The surface this antibody Fv covers on its target, a bacterial Roadblock/LAMTOR2 domain-containing protein, spans an acidic loop, a neighbouring helix and both ends of the chain. All structures here are models, and computation rather than experiment decides whether a change strengthens, weakens or maintains binding.

Target: MNIQKLNGCLEGLRKDLGDGLLASSIVSTDDGQVLVATDRSNTAGATLLNEITASIREGLKTYPVELGQYYYIDVAGNMGILAIPFGDYQWAIVVNKKQVKLGLLLNVVLPNIINAFEDAVVS

Starting Fv: VH: QVQLKQSGAELVRPGASVKLSCKASGYTFTNNFVNWLKKRPGQGLEWIARINSVTGLAYYNENFKDKATLTAEKSSSNVYMQLSSLTSEDSAVYFCARAVVEIDDNNIHLKFVWGTGTTVTVSS VL: DIVMTQSQKFMSTSGGDRVSITCKTSQNVQNAVAWFQQKPGQSPKLLIYSAKFRQTGVSDRFTGSGSGTEFIFTISYAQSEDLADYFCHQRYYTRRTFGAGTKLELK

Predicted structure:
Amino acid sequence: MNIQKLNGCLEGLRKDLGDGLLASSIVSTDDGQVLVATDRSNTAGATLLNEITASIREGLKTYPVELGQYYYIDVAGNMGILAIPFGDYQWAIVVNKKQVKLGLLLNVVLPNIINAFEDAVVS
Amino acid sequence: QVQLKQSGAELVRPGASVKLSCKASGYTFTNNFVNWLKKRPGQGLEWIARINSVTGLAYYNENFKDKATLTAEKSSSNVYMQLSSLTSEDSAVYFCARAVVEIDDNNIHLKFVWGTGTTVTVSS
Amino acid sequence: DIVMTQSQKFMSTSGGDRVSITCKTSQNVQNAVAWFQQKPGQSPKLLIYSAKFRQTGVSDRFTGSGSGTEFIFTISYAQSEDLADYFCHQRYYTRRTFGAGTKLELK
């Protein structure tokens, strides 16, 4: 896996969301290491989101159902958090809800960035 | 280079407890999961539990909830597993293990690091 | 629990042949599968992670493929040092599970 392809994912997301993108990082789920990020000073948030993803997966087994390609957390105030777990990695995205409409994010932006992320992870 | 050093072999009596250690070295300590596994001859590996070495939060395999307790000592980079109420079924080699990401010339490598194993023998 | 099934407990080689081991999972684990080699008295050695990536220092004779629920591990030219147990392992769920293993033996 090439770090330049992961940086390309972050750059493509910036192009798609502009100033509506508050933060973005791709992390290893097991060791919490930030592989690429728009702001590398926020390592605690990446580890916390890995714990949240793990909890969601364990909880969904009781239906049972499986977690799909992403989940979204509506944070009080003007933030939203989008998590895209894939394999041993996770892409964490924080958006400004005033500038990024959820419909645009989920129906237009998300399919393209998921494909780019999964391609980067498997190549 | 990340290494996991495990405590030495244990010979213990039924009903006793034992505390196994796993010390991480060769890296700056960060948030990380440390896993513990059991291997008996002729059987596959069993996952016991994992601990976040920074927060101390542990998740247990249901089959080991009453057997194993994980703790972490951040200042010494140690993780411990206590096995209680030992029986002959607890005689095994116990491993600690973790994944580490390394970046080398813009290439990302996921590396699995295993401890050398600690043999526990429960003799009657 | 995610059941990981290696259908063959034993496989034989005459040396120099191609050996393939299949691992099937009871649920989708994406690419979060690893393959380990273990020799008696040793810690497991990672060969393949994330379904297809070799760990540093692992011979290119070892390959992995698959995604979702079916994974294949291949040794292109089996050698005497490859006689060992081979396990698949899933890392998608917090509760880690392992295949029962396949022992590669000399024919």
């Amino acid at each position: 896996m090439n770090i330049q392809k992961l940086n390309g994912c972050l750059e493509g997301l910036r192009k798609d969301l502009g100033d509506g993108l508050l933060a973005s990082s791709i992390v290893s789920t097991d060791d919490g290491q930030v592989l690429v990020a728009t702001d590398r000073s926020n390592t605690a948030g990446a580890t916390l989101l890995n714990e949240i993803t793990a909890s969601i997966r364990e909880g969904l087994k009781t239906y049972p159902v499986e977690l799909g390609q992403y989940y979204y957390i509506d944070v009080a105030g003007n933030m939203g958090i989008l998590a895209i777990p894939f394999g041993d990695y996770q892409w964490a995205i924080v958006v400004n809800k005033k500038q990024v409409k959820l419909g645009l994010l989920l129906n237009v932006v998300l399919p393209n960035i998921i494909n780019a992320f999964e391609d980067a992870v498997v190549s | 280079q990340v290494q996991l050093k495990q405590s030495g072999a244990e010979l213990v009596r039924p009903g006793a407890s034992v505390k196994l250690s796993c010390k991480a070295s060769g890296y700056t300590f960060t948030n990380n999961f440390v896993n513990w596994l059991k291997k008996r001859p002729g059987q596959g590996l069993e996952w016991i539990a994992r601990i976040n070495s920074v927060t101390g939060l542990a998740y247990y395999n249901e089959n080991f909830k009453d057997k194993a307790t994980l703790t972490a000592e951040k200042s010494s980079s140690n993780v411990y597993m206590q096995l209680s109420s030992l029986t002959s079924e607890d005689s095994a080699v116990y491993f600690c293990a973790r994944a580490v990401v390394e970046i080398d010339d813009n290439n990302i490598h996921l590396k699995f690091v295993w401890g050398t194993g600690t043999t526990v023998t429960v003799s009657s | 629990d995610i059941v990981m099934t290696q259908s063959q407990k034993f496989m034989s080689t005459s040396g120099g042949d191609r050996v393939s081991i299949t691992c099937k999972t009871s649920q989708n684990v994406q690419n979060a599968v690893a393959w380990f080699q273990q020799k008696p008295g040793q810690s497991p050695k990672l060969l393949i992670y994330s379904a297809k990536f070799r760990q540093t220092g692992v011979s290119d004779r070892f390959t992995g493929s698959g995604s979702g629920t079916e994974f294949i591990f291949t040794i292109s030219y089996a050698q005497s040092e490859d006689l060992a147990d081979y396990f698949c392992h899933q890392r998608y769920y917090t509760r880690r599970t392992f295949g029962a293993g396949t022992k590669l033996e000399l024919k």

Numbering runs sequentially along each chain. Each mutant is made from, and compared with, the incumbent, the best design so far.

What does light-chain Gln30→Leu/Tyr93→Lys do? It is predicted to impair binding. In CDR-L1, Gln30 hydrogen-bonds to the backbone of target Gly87, whereas leucine rests against Phe86 and Val122. In CDR-L3, Lys93 gains a salt bridge to target Glu66 but gives up the tyrosine's packing against Arg57 and Lys61. The new contacts apparently do not repay the old.

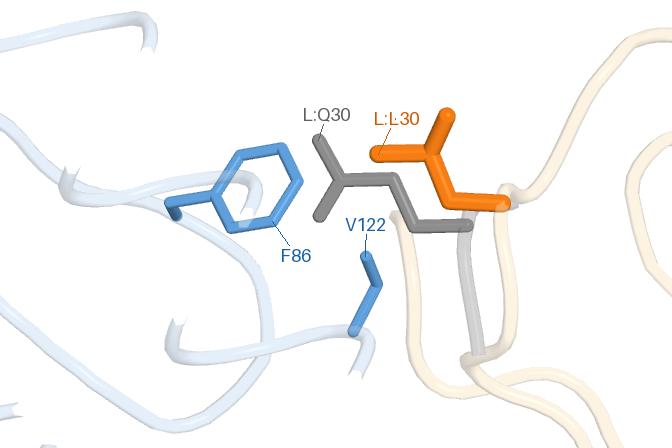
Light-chain Gln30→Leu beside target Phe86 and Val122, with old side chains gray, new ones orange and target residues blue. Each close-up shows one of several predicted models, with close polar atoms joined by dashes; the discussion ignores those that don't recur across predictions.

How does heavy-chain Ile103→Phe with light-chain Gln30→Ile fare? It ranks worse, and no reliable complex emerges. Phenylalanine adds bulk where Ile103, in CDR-H3, meets target Ile3, and isoleucine cannot make glutamine's side-chain hydrogen bond. Either could be responsible.

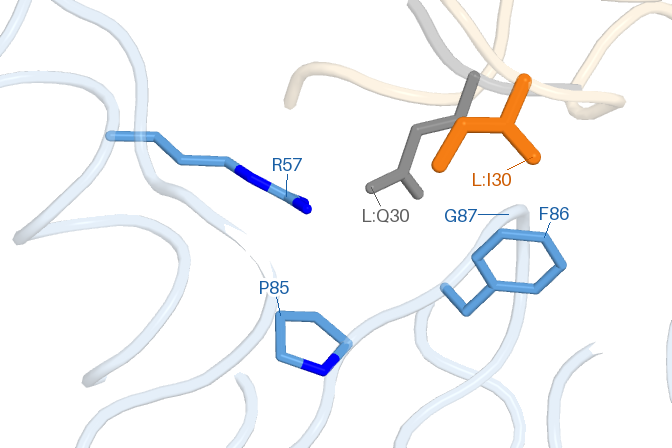
Light-chain Gln30→Ile near target Arg57, Phe86 and Gly87.

What about heavy-chain Asn107→Lys/Ile108→Tyr? This pair is expected to hurt badly. Asn107 only grazes the target, but Ile108 nestles among target Met1, Ile3, Leu6 and Leu35. Tyrosine may be too large for that hydrophobic patch, though the model is too uncertain to show it.

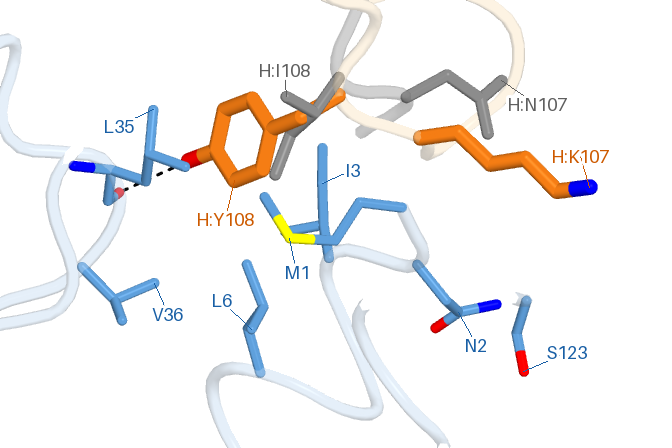
Heavy-chain Asn107→Lys/Ile108→Tyr near target Met1, Ile3, Leu6 and Leu35.

What follows from heavy-chain Phe33→Ala with light-chain Phe53→Val/Tyr92→Phe? Predicted binding is impaired, and the binder cannot be placed reliably. The changes remove the rings lying against target Asp30 and Glu51 (Phe33) and against Val121 to Ser123 (Phe53), along with the Tyr92 hydroxyl, a likely partner for target Arg57. Their costs cannot be separated.

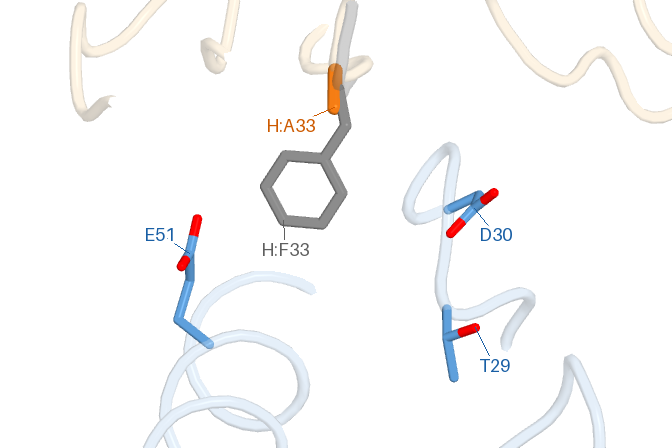
Heavy-chain Phe33→Ala near target Thr29, Asp30 and Glu51.

Where does light-chain Tyr49→Phe/Phe53→Arg rank? Far worse than the incumbent, with no dependable structure. Framework residue Tyr49 merely brushes target Tyr89, so the likelier cause is putting a charge in CDR-L2, where Phe53 covers the target's nonpolar Val121 and Val122.

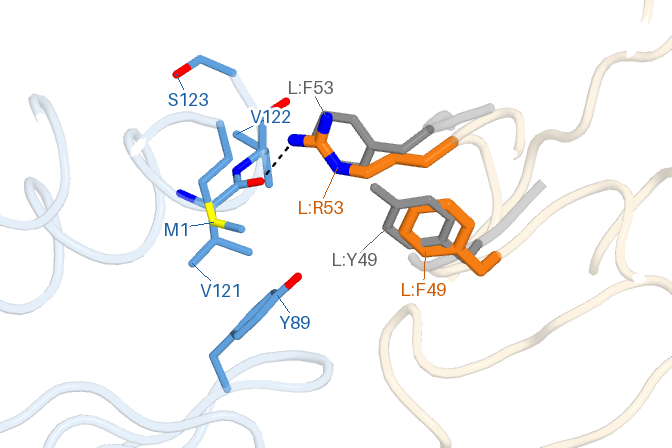
Light-chain Tyr49→Phe/Phe53→Arg near target Tyr89, Val121 and Val122.

What is the effect of heavy-chain Val101→Thr/Ile108→Val? It is predicted to improve binding, and this mutant becomes the incumbent. Threonine keeps valine's shape and its backbone hydrogen bond to target Asp31, while adding hydrogen bonds to Ser28 and Asp31. A hydroxyl plausibly suits this polar spot. Val108 retains the backbone bond to target Met1, losing Leu6 but reaching Tyr89. Neither change is tested alone.

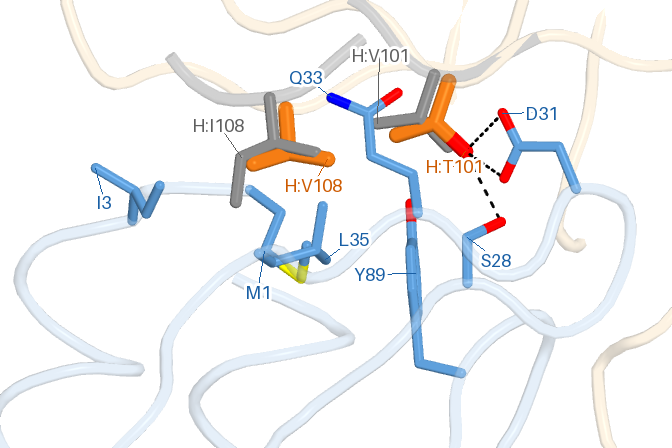
Heavy-chain Val101→Thr/Ile108→Val among target Met1, Ser28, Asp31 and Tyr89.

And heavy-chain Thr30→Pro/Leu110→Ile with light-chain Thr94→Ala? These are expected to help, and all are carried forward. In CDR-H1, Thr30 hardly reaches target Asp31, whereas proline settles against Gly32. Ile110 extends leucine's contact with target Asp88 to Tyr89. Ala94 keeps the backbone hydrogen bond to target Glu58 and also sits against it. A closer overall fit may explain the gain.

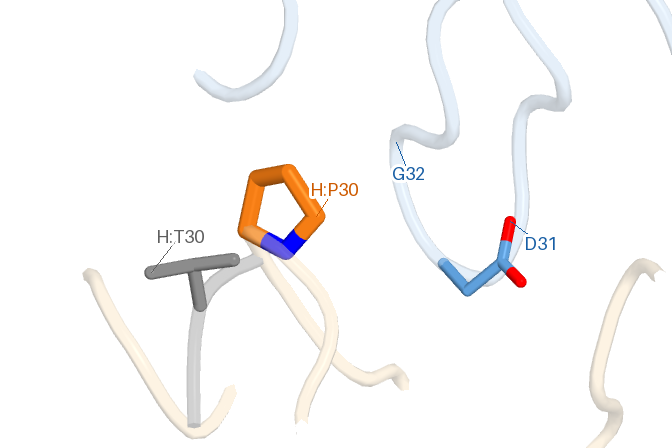
Heavy-chain Thr30→Pro beside target Asp31 and Gly32.

How does heavy-chain Ile103→Phe with light-chain Arg95→Asn compare? It ranks far worse. Phe103 keeps target Ile3 and Leu35 and adds Gln33, but nearby heavy-chain Asn106 loses its packing against target Ile3 and Gln4. Asn95 retains only the backbone bond to target Glu58, without arginine's packing. The ring may disturb CDR-H3, or arginine may be missed despite its like-charged neighbour, target Lys61.

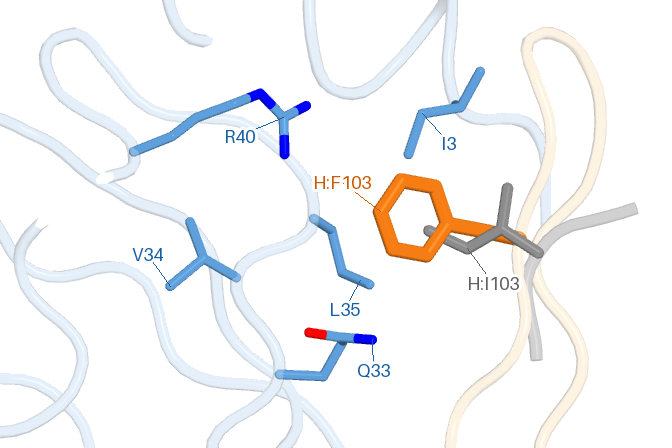
Heavy-chain Ile103→Phe near target Ile3, Gln33 and Leu35.

What happens with heavy-chain Asp105→Asn and light-chain Arg91→Lys? Predicted binding is essentially unchanged, so the incumbent stays. Neither residue at 105 holds a lasting target contact. Lysine preserves arginine's salt bridges to target Asp30 and Asp88, suggesting that either long, positive side chain serves here.

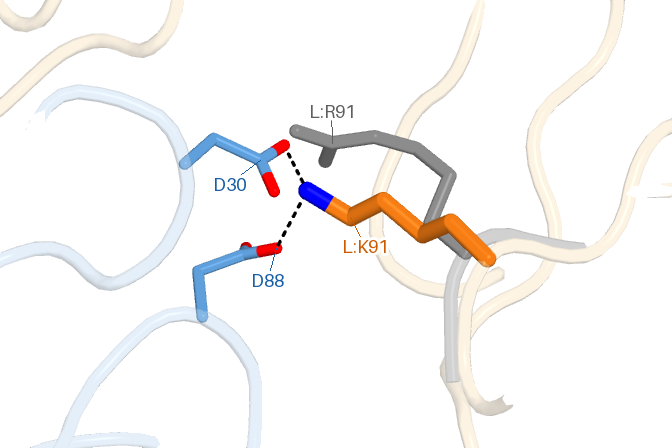
Light-chain Arg91→Lys with target Asp30 and Asp88.

What comes of heavy-chain Asn106→Asp/Asn107→Glu with light-chain Lys52→Ser? The mutant ranks about level and is not adopted. Asp106 keeps asparagine's contacts with target Ile3 and Gln4. Glu107 gains hydrogen bonds to target Met1 and Asn2, while Ser52 loses lysine's bond to the Val122 backbone. Gain and loss may cancel.

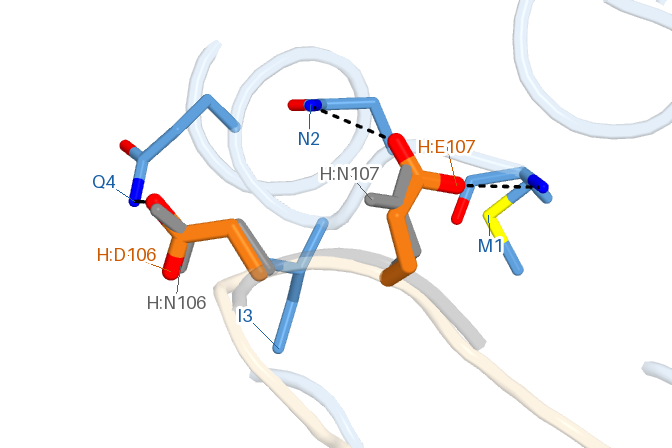
Heavy-chain Asn106→Asp/Asn107→Glu along target Met1 to Gln4.

What does heavy-chain Phe29→Gly/Phe33→Trp bring? It is expected neither to help nor to hurt. Glycine gives up packing against target Asp31 and Gln33. Trp33 trades its contacts with target Asp30 for a hydrogen bond to Glu51, which loses its salt bridge to heavy-chain Arg50. The unchanged rank is surprising given these losses.

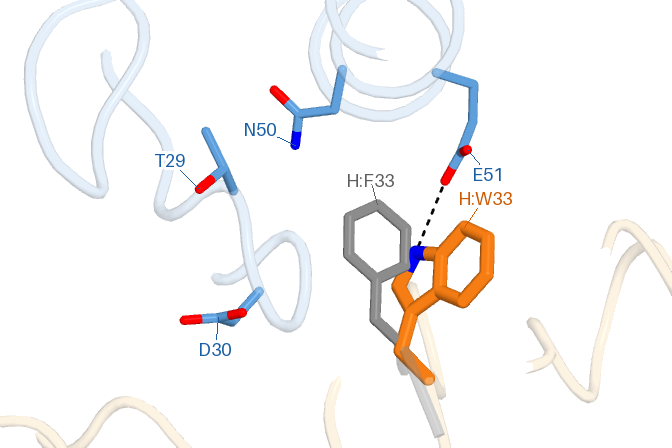
Heavy-chain Phe33→Trp near target Asp30 and Glu51.

How about heavy-chain Asn106→Asp/Ile110→Tyr with light-chain Phe53→Leu? This combination is predicted to impair binding. Tyr110 hydrogen-bonds to target Asp30 but leaves Asp88 and Tyr89, and Leu53 only skims Val122. Asp106 loses target Gln4 this time. Since that change appeared in a neutral mutant, lost packing at 110 and 53 seems the likelier cause.

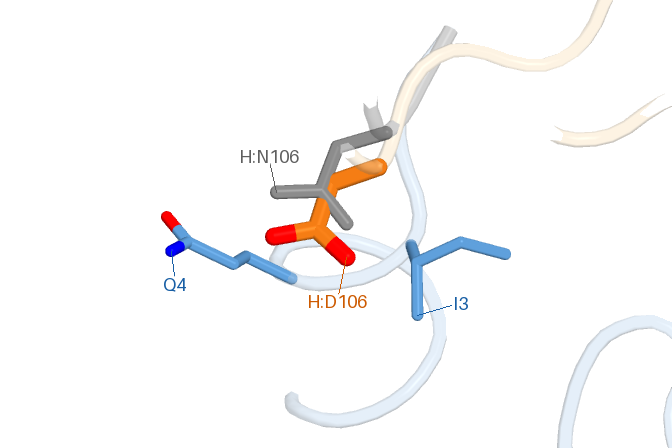
Heavy-chain Asn106→Asp beside target Ile3 and Gln4.

Where does heavy-chain Phe33→Tyr with light-chain Ser50→Gly/Tyr92→Asn land? It ranks worse. Tyr33 gains a hydrogen bond to target Glu51 but loses the backbone bond to Asp30. Gly50 lacks the hydroxyl that engages target Asp88, and Asn92 holds target Arg57 only through its backbone. The light-chain losses may outweigh the new bond.

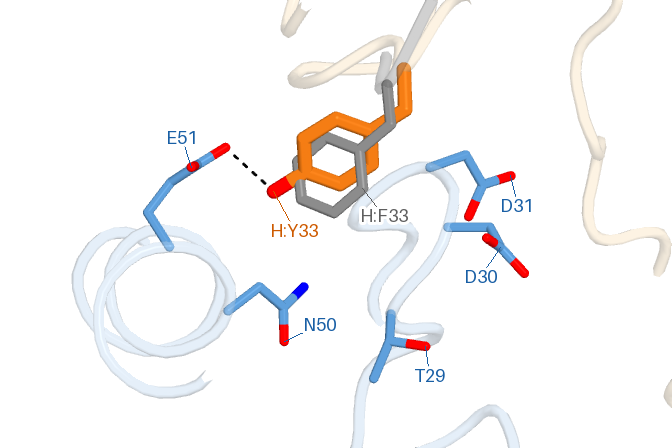
Heavy-chain Phe33→Tyr near target Thr29, Asp30 and Glu51.

What results from heavy-chain Tyr27→Leu with light-chain Tyr49→Trp? The ranking hardly moves, and the incumbent stands. Leu27 loses a faint touch on target Gln33. Trp49 turns a glancing contact with target Asp88 into packing and a hydrogen bond. The contacts do not explain why no benefit appears.

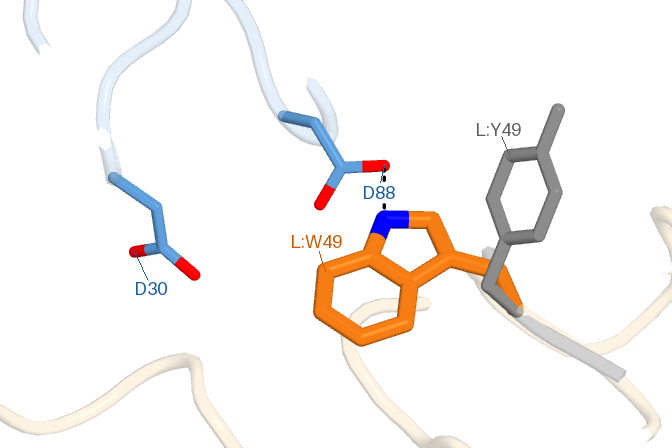
Light-chain Tyr49→Trp near target Asp30 and Asp88.

What does light-chain Arg91→Asn/Arg95→Lys do? It is expected to hurt greatly, and no trustworthy pose is found. Neutral asparagine cannot form salt bridges to target Asp30 and Asp88, a plausible cause given that lysine was tolerated at 91. Lys95 may also contribute, since both mutants replacing Arg95 beside target Glu58 fall sharply.

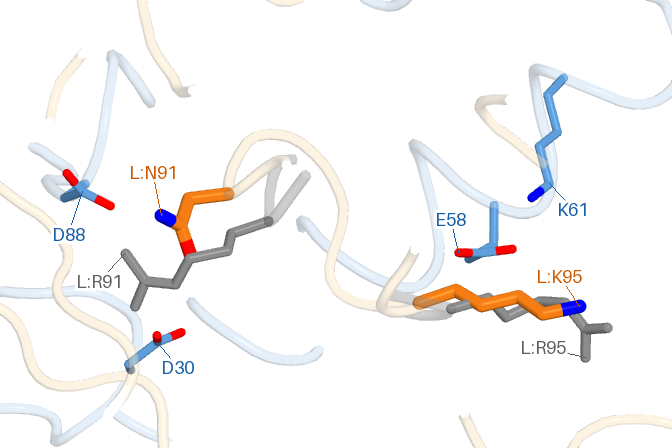
Light-chain Arg91→Asn/Arg95→Lys near target Asp30, Glu58, Lys61 and Asp88.

The best design carries heavy-chain Thr30→Pro/Val101→Thr/Ile108→Val/Leu110→Ile and light-chain Thr94→Ala. It ranks far better than the start, and its modelled interface is moderately confident.

Final Fv: VH: QVQLKQSGAELVRPGASVKLSCKASGYTFPNNFVNWLKKRPGQGLEWIARINSVTGLAYYNENFKDKATLTAEKSSSNVYMQLSSLTSEDSAVYFCARAVTEIDDNNVHIKFVWGTGTTVTVSS VL: DIVMTQSQKFMSTSGGDRVSITCKTSQNVQNAVAWFQQKPGQSPKLLIYSAKFRQTGVSDRFTGSGSGTEFIFTISYAQSEDLADYFCHQRYYARRTFGAGTKLELK

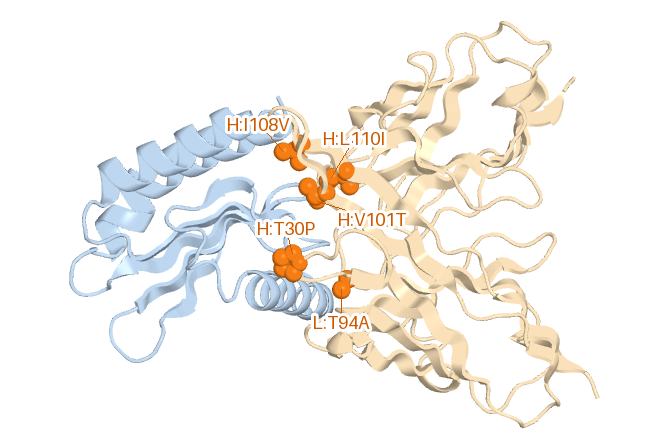
The final complex, with the target pale blue, the binder pale orange and changed side chains as orange spheres.

The predictions favor a binder that meets the target's acidic residues with positive charge: arginine or lysine at light-chain 91 for Asp30 and Asp88, supported by light-chain Arg96 at Asp30 and heavy-chain Arg50 at Glu51. In CDR-H3, they favor a small hydroxyl side chain at 101 for target Ser28 and Asp31, and branched aliphatic ones at 103, 108 and 110 for the surface around Ile3, Leu35 and Tyr89. Heavy-chain Pro30 and light-chain Ala94 accompany a closer fit. On the light chain, they favor keeping Phe53 against target Val122, Tyr92 against Arg57 and Arg95 against Glu58.

The changes to avoid, by these predictions, are aromatic rings at heavy-chain 103, 108 or 110, aliphatic replacements for light-chain Gln30, and loss of charge at light-chain 91. Every mutant combines changes, so each single-position preference remains an inference.